The target is an IclR family transcriptional regulator from Actinomycetes.

Target sequence: MTLRVFELASSVLGSFDLRTEASHVMSDLAARFDENVYLVVPDGARAMCLDLIESSRPVRVMSLSVGRSLPLFIGGAPLALLAELEDTSLPKVLATGPLSTPLGDEVTEEELRSVLVQTRKRGYAISLEDVTPGVAALGACIFDRSGRPVAALSFGGFIANFAQPRLTELADALVEGALTISKRLGFQSTH

Starting nanobody, numbered sequentially along the chain: QVQLQESGGGLVQPGGSLRLSCAASGSLSSFRLVGWYRQPPGKQREWVATITSFGGTYYADSVKGRFAISRDNAKNTVYLQMNDLKPEDTAVYYCNALSSRGNSWGQGTQVTVSS

The two are predicted to dock like this:
Amino acid sequence: MTLRVFELASSVLGSFDLRTEASHVMSDLAARFDENVYLVVPDGARAMCLDLIESSRPVRVMSLSVGRSLPLFIGGAPLALLAELEDTSLPKVLATGPLSTPLGDEVTEEELRSVLVQTRKRGYAISLEDVTPGVAALGACIFDRSGRPVAALSFGGFIANFAQPRLTELADALVEGALTISKRLGFQSTH
Amino acid sequence: QVQLQESGGGLVQPGGSLRLSCAASGSLSSFRLVGWYRQPPGKQREWVATITSFGGTYYADSVKGRFAISRDNAKNTVYLQMNDLKPEDTAVYYCNALSSRGNSWGQGTQVTVSS
Repeated sequence: MTLRVFELASSVLGSFDLRTEASHVMSDLAARFDENVYLVVPDGARAMCLDLIESSRPVRVMSLSVGRSLPLFIGGAPLALLAELEDTSLPKVLATGPLSTPLGDEVTEEELRSVLVQTRKRGYAISLEDVTPGVAALGACIFDRSGRPVAALSFGGFIANFAQPRLTELADALVEGALTISKRLGFQSTH
Repeated sequence: QVQLQESGGGLVQPGGSLRLSCAASGSLSSFRLVGWYRQPPGKQREWVATITSFGGTYYADSVKGRFAISRDNAKNTVYLQMNDLKPEDTAVYYCNALSSRGNSWGQGTQVTVSS
């Protein structure tokens, strides 16, 4: 699986550039907030974890590790990507059949579209126990110079640590961090 | 969209008790993180208590040992039992529920603690 990804040519080269440009932002976020920080890339109807910095918390919650993937319709980073790739990726997601989270929650197309609309409006995705009981995640999309969504930055951790007002602090920092990475990739924000 | 409605506020003497209820118009099972917040007169809204979907409870230091949060998903309701009330507990109390679509806030219920 991991080797196959590296053998698939130009996406591998783009992934190395992305990891390099993201590394300082990821380290800064991990040091400031002490939550897991993920860098995730789209792969068809799924999203793959490209890099991870683990929190130092005594009890660690892990939903994803480097080289593993999730369906695009669950998780903070995957939902952030799907929100920006709806036209091209949502049909692929829906084609996999009826959607259920690993916890057995059914996800209807109507519910998913509503989440994606709110994700775009808010500027980040919220995932609450979609993958693992007790785990929350936030995701913010990263864009390349062409304005194309190419990755997402994510916080993940124990759900109680994502209550307000900390939720807003984490979200603002994540969105700012994702924008910083995007600018390093040549993205020009609305101007 | 889930709408939240608080009730159970009122006037109470110091040392008294109240039980607040937050009723949801939809299923609270889709809301994984639910809590109570309060806005004292002339101050910013502050966190009071949180309950997770697995029953973990968390409290602000100022209310520990006096307040208890609970949820009843079958009734789509979250409760805040407030005991040994003090004048500084006077505030408008709000419930908040978090989902993948964002926060939902209630309209609030007034709690007044005075002699």

Nothing here was tested at the bench: the structures and the effects on binding all come from computer models.

### Trial 1: L33I/L98W/S100V

This variant made three swaps in the starting nanobody. L33, in CDR1, lay against the target's I159 and A163. L98, in CDR3, sat between the target's L128 and L167. S100, also in CDR3, touched V115, used its side chain to H-bond the backbone of I126, and H-bonded R122 through its own backbone. The variant ranked far worse, so the parent stayed as it was. The model could not place the new side chains with any confidence. One likely factor is that valine cannot make the side-chain H-bond that serine made, but the three swaps can't be separated.

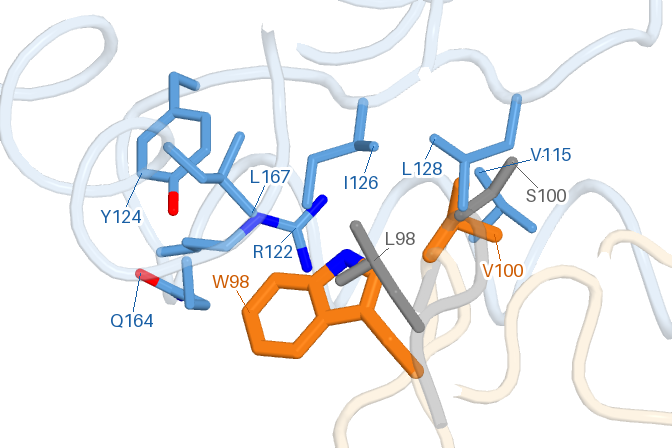
Close-up of L98W and S100V, with the old side chains in gray, the new ones in orange and target residues including V115, I126, L128 and L167 in blue. Here and below, any dashes link polar atoms that lie close in one sampled model; a bond that most other predictions lack is treated as absent in the text.

### Trial 2: S53A/S99R/S100G

S53, in CDR2, H-bonded the target's E129. S99, in CDR3, only grazed I126 and L128, and its neighbor S100 had the V115, R122 and I126 contacts described above. With all three swapped, computed binding went down sharply and the parent was kept. No trustworthy placement came out of the model. Alanine and glycine both lack the hydroxyl that serine used for its side-chain H-bonds, which may have contributed. The arginine's share is unknown.

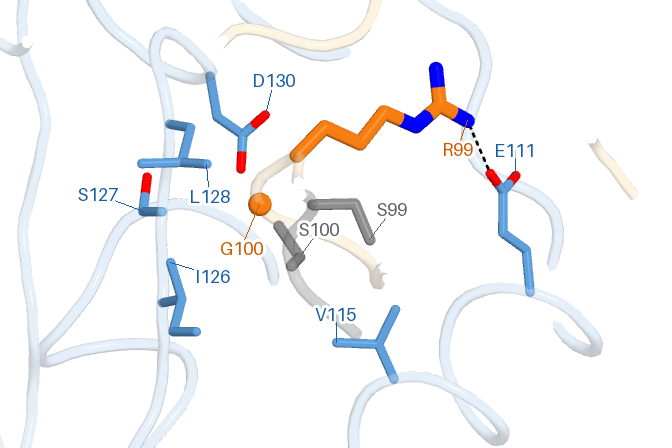
Close-up of S99R and S100G near the target's V115, I126 and L128.

### Trial 3: R32F/L98V/G102A

R32, in CDR1, formed salt bridges with the target's D105 and E129 and also lay along L128. L98 filled the space by L128 and L167, while G102, in CDR3, made only light contact with R122 and I126. This variant is expected to be a much weaker binder, and it was dropped. Its pose was too uncertain to read new contacts from. Phenylalanine has no charge to offer two acidic residues, a plausible part of the loss.

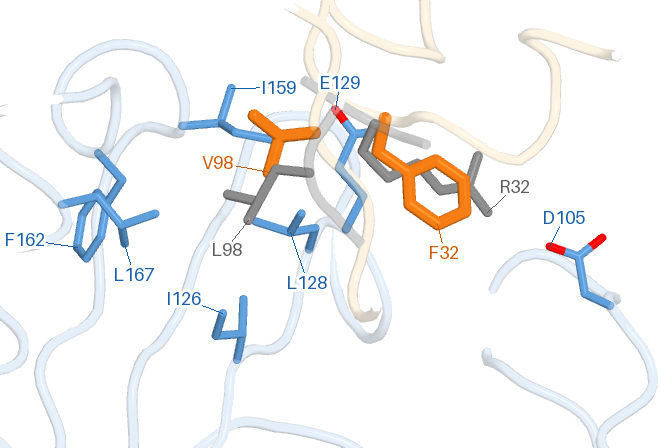
Close-up of R32F and L98V, with the target's D105, L128, E129 and L167 among the residues drawn.

### Trial 4: L33V/S53T/F54L/L98V

Four swaps were made here. L33 touched I159 and A163, S53 H-bonded E129, F54 in CDR2 rested on the target's G134, and L98 met L128 and L167. The modelled interface deteriorated badly, and the parent carried on unchanged. Again there was no dependable pose. Three of the four swaps trimmed a hydrophobic side chain, so lost greasy contact is a reasonable guess, though not one this variant can prove.

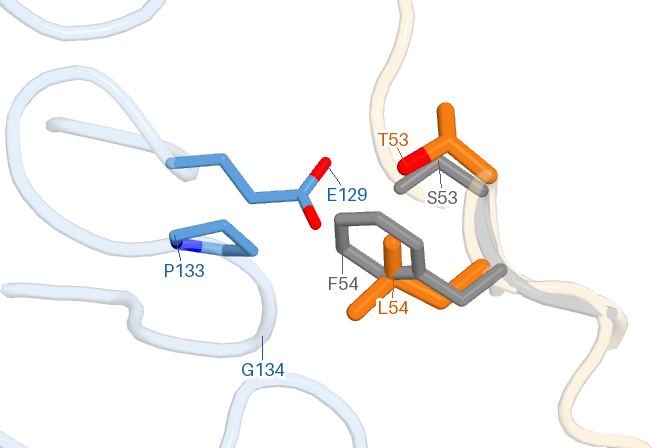
Close-up of S53T and F54L near the target's E129, P133 and G134, with the variant laid onto the earlier design's pose.

### Trial 5: T52V/Y58V/S99F/G102D

In CDR2, T52 touched the target's I159 and Y58 lay across F158 and A160. In CDR3, S99 and G102 had only light contacts, S99 with I126 and L128, G102 with R122 and I126. The variant ranked worse, though not disastrously, and was not carried forward. This time the contacts could be read. D102 gained a salt bridge with R122, N96 met Q164, and R101 reached the target's L79. Against that, V58 lost steady contact, V52 kept only a faint one, and S100 gave up its contacts with V115, R122 and I126 for a backbone-to-backbone H-bond with L128. The new salt bridge probably did not make up for those losses.

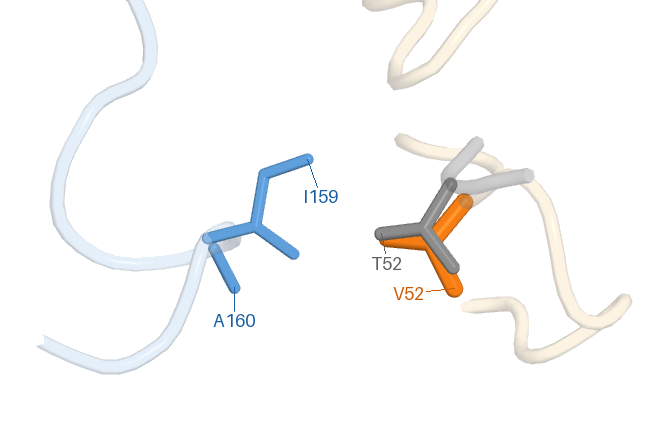
Close-up of T52V beside the target's I159 and A160.

### Trial 6: S53N/Y58L/L98Y/N103H

S53 was the H-bond partner of E129, Y58 covered F158 and A160, L98 sat against L128 and L167, and N103, in CDR3, brushed Q164 and L167. Swapping all four is predicted to impair binding severely, so the parent held. The model gave no reliable placement. Tyrosine brings a polar hydroxyl to the greasy spot L98 occupied, which may have hurt, but any of the four could be to blame.

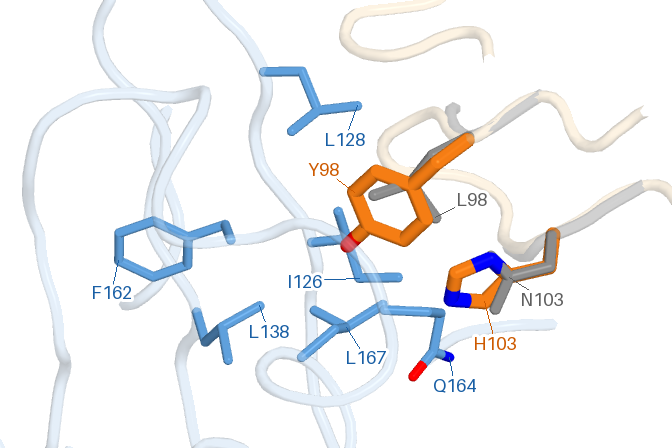
Close-up of L98Y and N103H near the target's L128, Q164 and L167, with the variant laid onto the earlier design's pose.

### Trial 7: Y58N

This was a single swap in CDR2, replacing the tyrosine that lay against the target's F158 and A160. The variant is expected to be a stronger binder, and N58 was carried forward into the new parent. Oddly, the shorter asparagine touched less, keeping only a slight contact with A160. The listed contacts don't explain the gain, but because nothing else changed, the gain belongs to this swap.

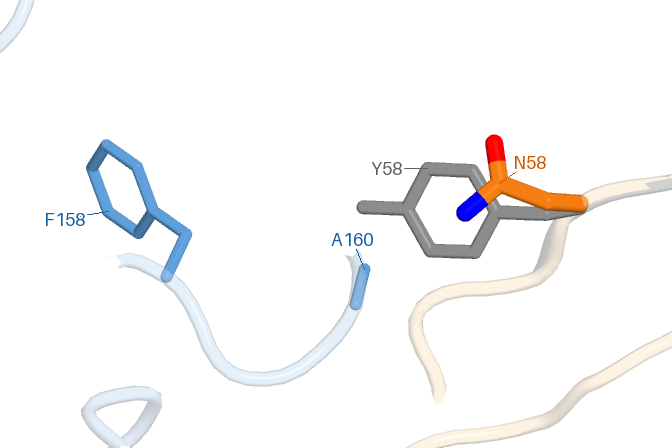
Close-up of Y58N beside the target's F158 and A160.

### Trial 8: S99Y

Another single swap, this one in CDR3, where S99 skimmed I126 and L128. Computed binding went down by a large margin, and S99 stayed in the parent. The binder no longer had a confident position. Tyrosine is far bulkier than serine, so crowding is the likely problem.

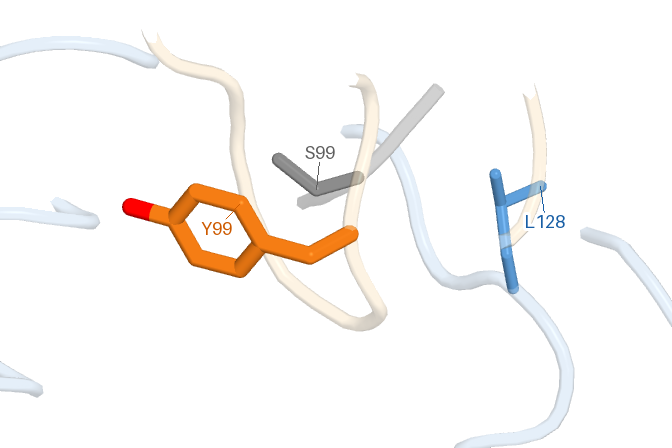
Close-up of S99Y near the target's L128.

### Trial 9: R32G/T52I/F54N/S99Y

S99Y returned with three companions. R32 held its salt bridges to D105 and E129, T52 touched I159, and F54 now lay against the target's E129 and P133. The variant ranked far worse and was discarded. No contacts could be assigned with confidence. S99Y had already failed by itself, which may be enough to account for this, so the trial says little about the other three swaps.

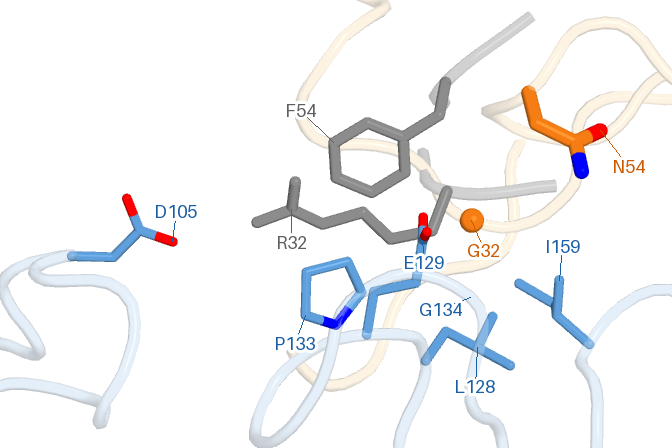
Close-up of R32G and F54N, with the target's D105, E129 and P133 among the residues drawn.

### Trial 10: R32I/R101I/N103K

R32 was paired with D105 and E129. R101, in CDR3, H-bonded the target's S114 and also R122, the latter through its backbone. N103 lightly touched Q164 and L167. A much weaker binder is predicted, and the parent did not change. The pose was unreliable once more. Isoleucine at 32 cannot answer the acidic pair, the same likely weakness as phenylalanine there, although two other swaps came with it.

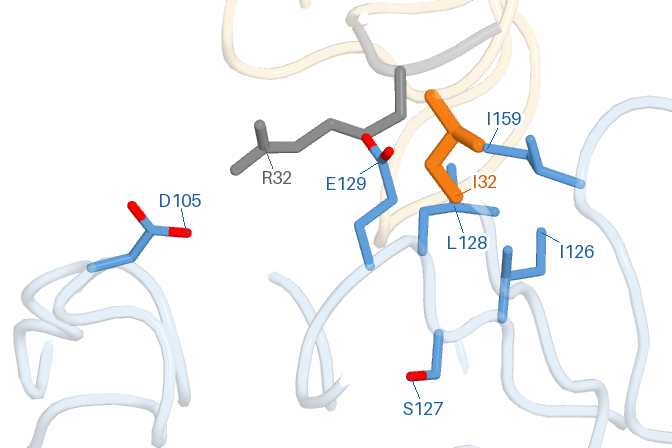
Close-up of R32I near the target's D105, L128 and E129, with the variant laid onto the earlier design's pose.

### Trial 11: T52S/G56I/R101A/N103D

T52 touched I159, and G56, in CDR2, had no steady contact. R101 H-bonded S114 and, through its backbone, R122, while N103 sat loosely by Q164 and L167. The modelled interface improved, and all four swaps joined the parent. S52 kept I159 and added an H-bond to E129, I56 reached the target's F158, and D103 H-bonded Q164. A101 kept only the backbone H-bond to R122, and R32 lost its salt bridge to E129 but not the one to D105. The added polar and greasy contacts probably outweighed those losses, with credit shared among the four.

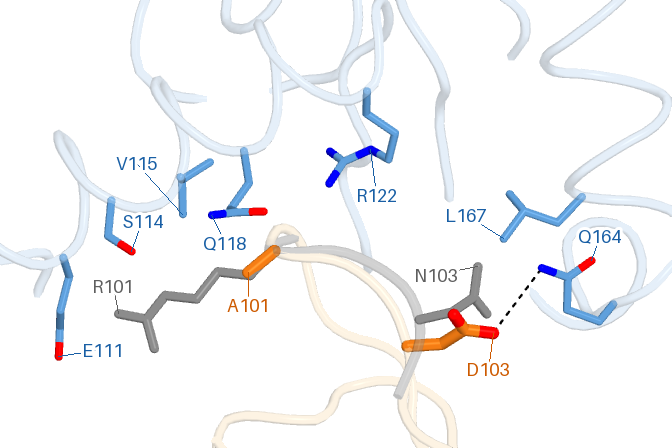
Close-up of R101A and N103D, with the target's S114, R122 and Q164 among the residues drawn.

### Trial 12: S53G/F54Y/A101M

S53 H-bonded E129 through both side chain and backbone, F54 lay against L103, E129 and P133, and A101 offered just its backbone H-bond to R122. This variant is predicted to improve binding, and it became the parent. G53 kept the backbone H-bond. Y54 held the old contacts and added H-bonds to D105 and, through its backbone, to E129. M101 now covered S114, V115 and Q118. Tyrosine's hydroxyl and methionine's longer greasy chain are plausible sources of the gain, though the swaps were not tested apart.

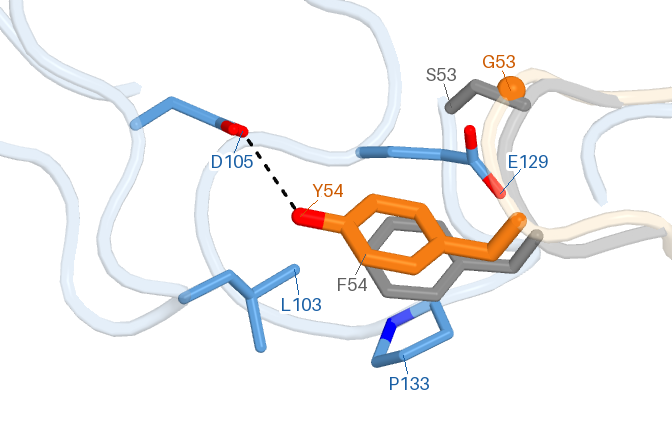
Close-up of S53G and F54Y near the target's L103, D105, E129 and P133.

### Trial 13: N58Y/M101R/D103S

N58 lay against F158 and A160, M101 against S114, V115 and Q118, and D103 H-bonded Q164. With these swapped, the variant ranked far worse and the parent stood. Y58 touched I159 and A160, and R101 H-bonded S114 while keeping V115 and the backbone H-bond to R122. S103 had no steady partner. The lost H-bond to Q164 may have mattered, but the contacts alone don't account for so large a drop.

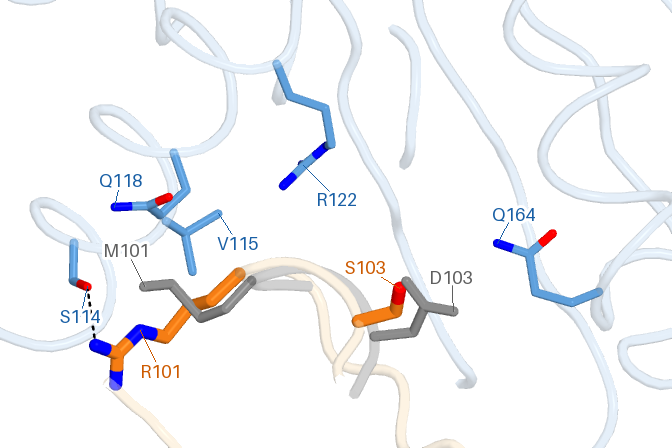
Close-up of M101R and D103S, with the target's S114, Q118, R122 and Q164 among the residues drawn.

### Trial 14: L33K/L98F/S100Y/D103Y

L33 faced I159 and A163, L98 faced L128 and L167, S100 touched V115 and H-bonded R122 through its backbone, and D103 H-bonded Q164. Computed binding fell steeply, and none of the swaps was kept. The model lost its confident pose. Lysine puts a charge against a greasy patch, one probable cause among four.

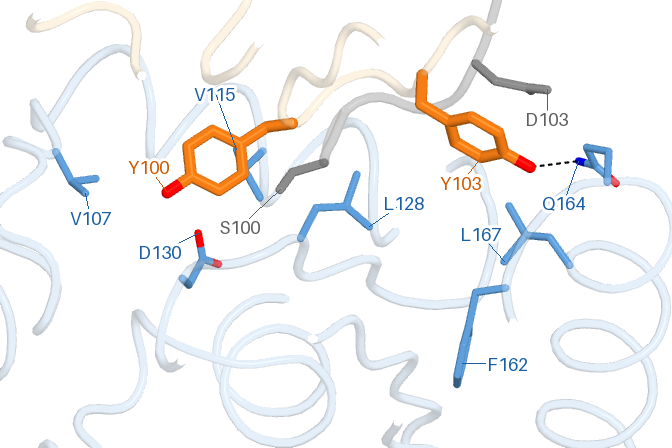
Close-up of S100Y and D103Y, with the target's V115, L128, Q164 and L167 among the residues drawn.

### Trial 15: L33I

Here L33, still resting on I159 and A163, was swapped alone. The variant ranked worse, so leucine stayed. I33 kept I159 and picked up L128, but lost A163. Both side chains are equally greasy, so the difference probably lies in shape.

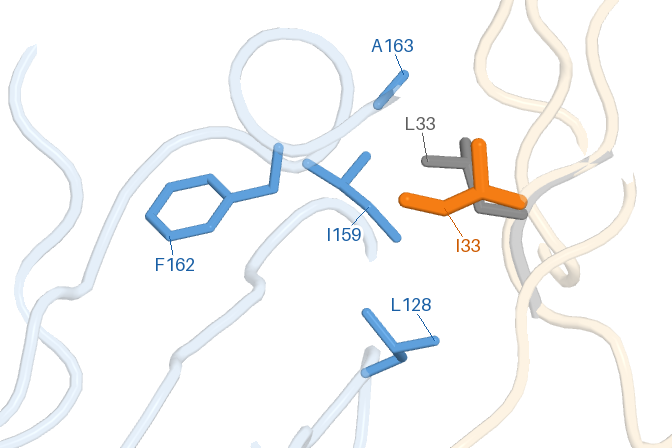
Close-up of L33I, with the target's L128, I159 and A163 among the residues drawn.

### Where it ended up

The best design was the parent from trial 12, carrying T52S/S53G/F54Y/G56I/Y58N/R101M/N103D, and it is predicted to bind far better than the start.

Final sequence: QVQLQESGGGLVQPGGSLRLSCAASGSLSSFRLVGWYRQPPGKQREWVATISGYGITNYADSVKGRFAISRDNAKNTVYLQMNDLKPEDTAVYYCNALSSMGDSWGQGTQVTVSS

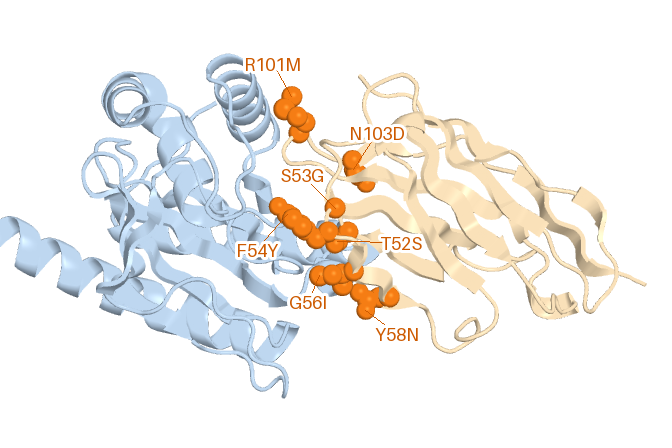
The whole final complex, with the target in pale blue, the binder in pale orange and the side chains that differ from the start as orange spheres.

### What this target seems to want

The predictions favor a greasy core with polar contacts around it. Leucine is preferred at 33, where isoleucine alone ranked worse, and at 98, where every replacement sat in a losing combination. R32 faces the target's acidic D105, and no uncharged substitute appeared in a winning variant.

In CDR2, the best design pairs S52 and the backbone of G53 with E129, uses Y54 for both ring contact and H-bonds, and sets I56 against P133 and F158. Those swaps arrived in groups, so their separate worth is unknown. Asparagine at 58 has firmer support, since it won by itself.

In CDR3, the predictions favor a small residue at 99, where tyrosine alone was very damaging, and serine at 100, though that position was only changed alongside others. A greasy, flexible methionine at 101 and an acidic D103 facing Q164 both belong to the best design, again without isolated proof. The things to avoid are bulk at 99, loss of charge at 32 and reshaping the leucine at 33.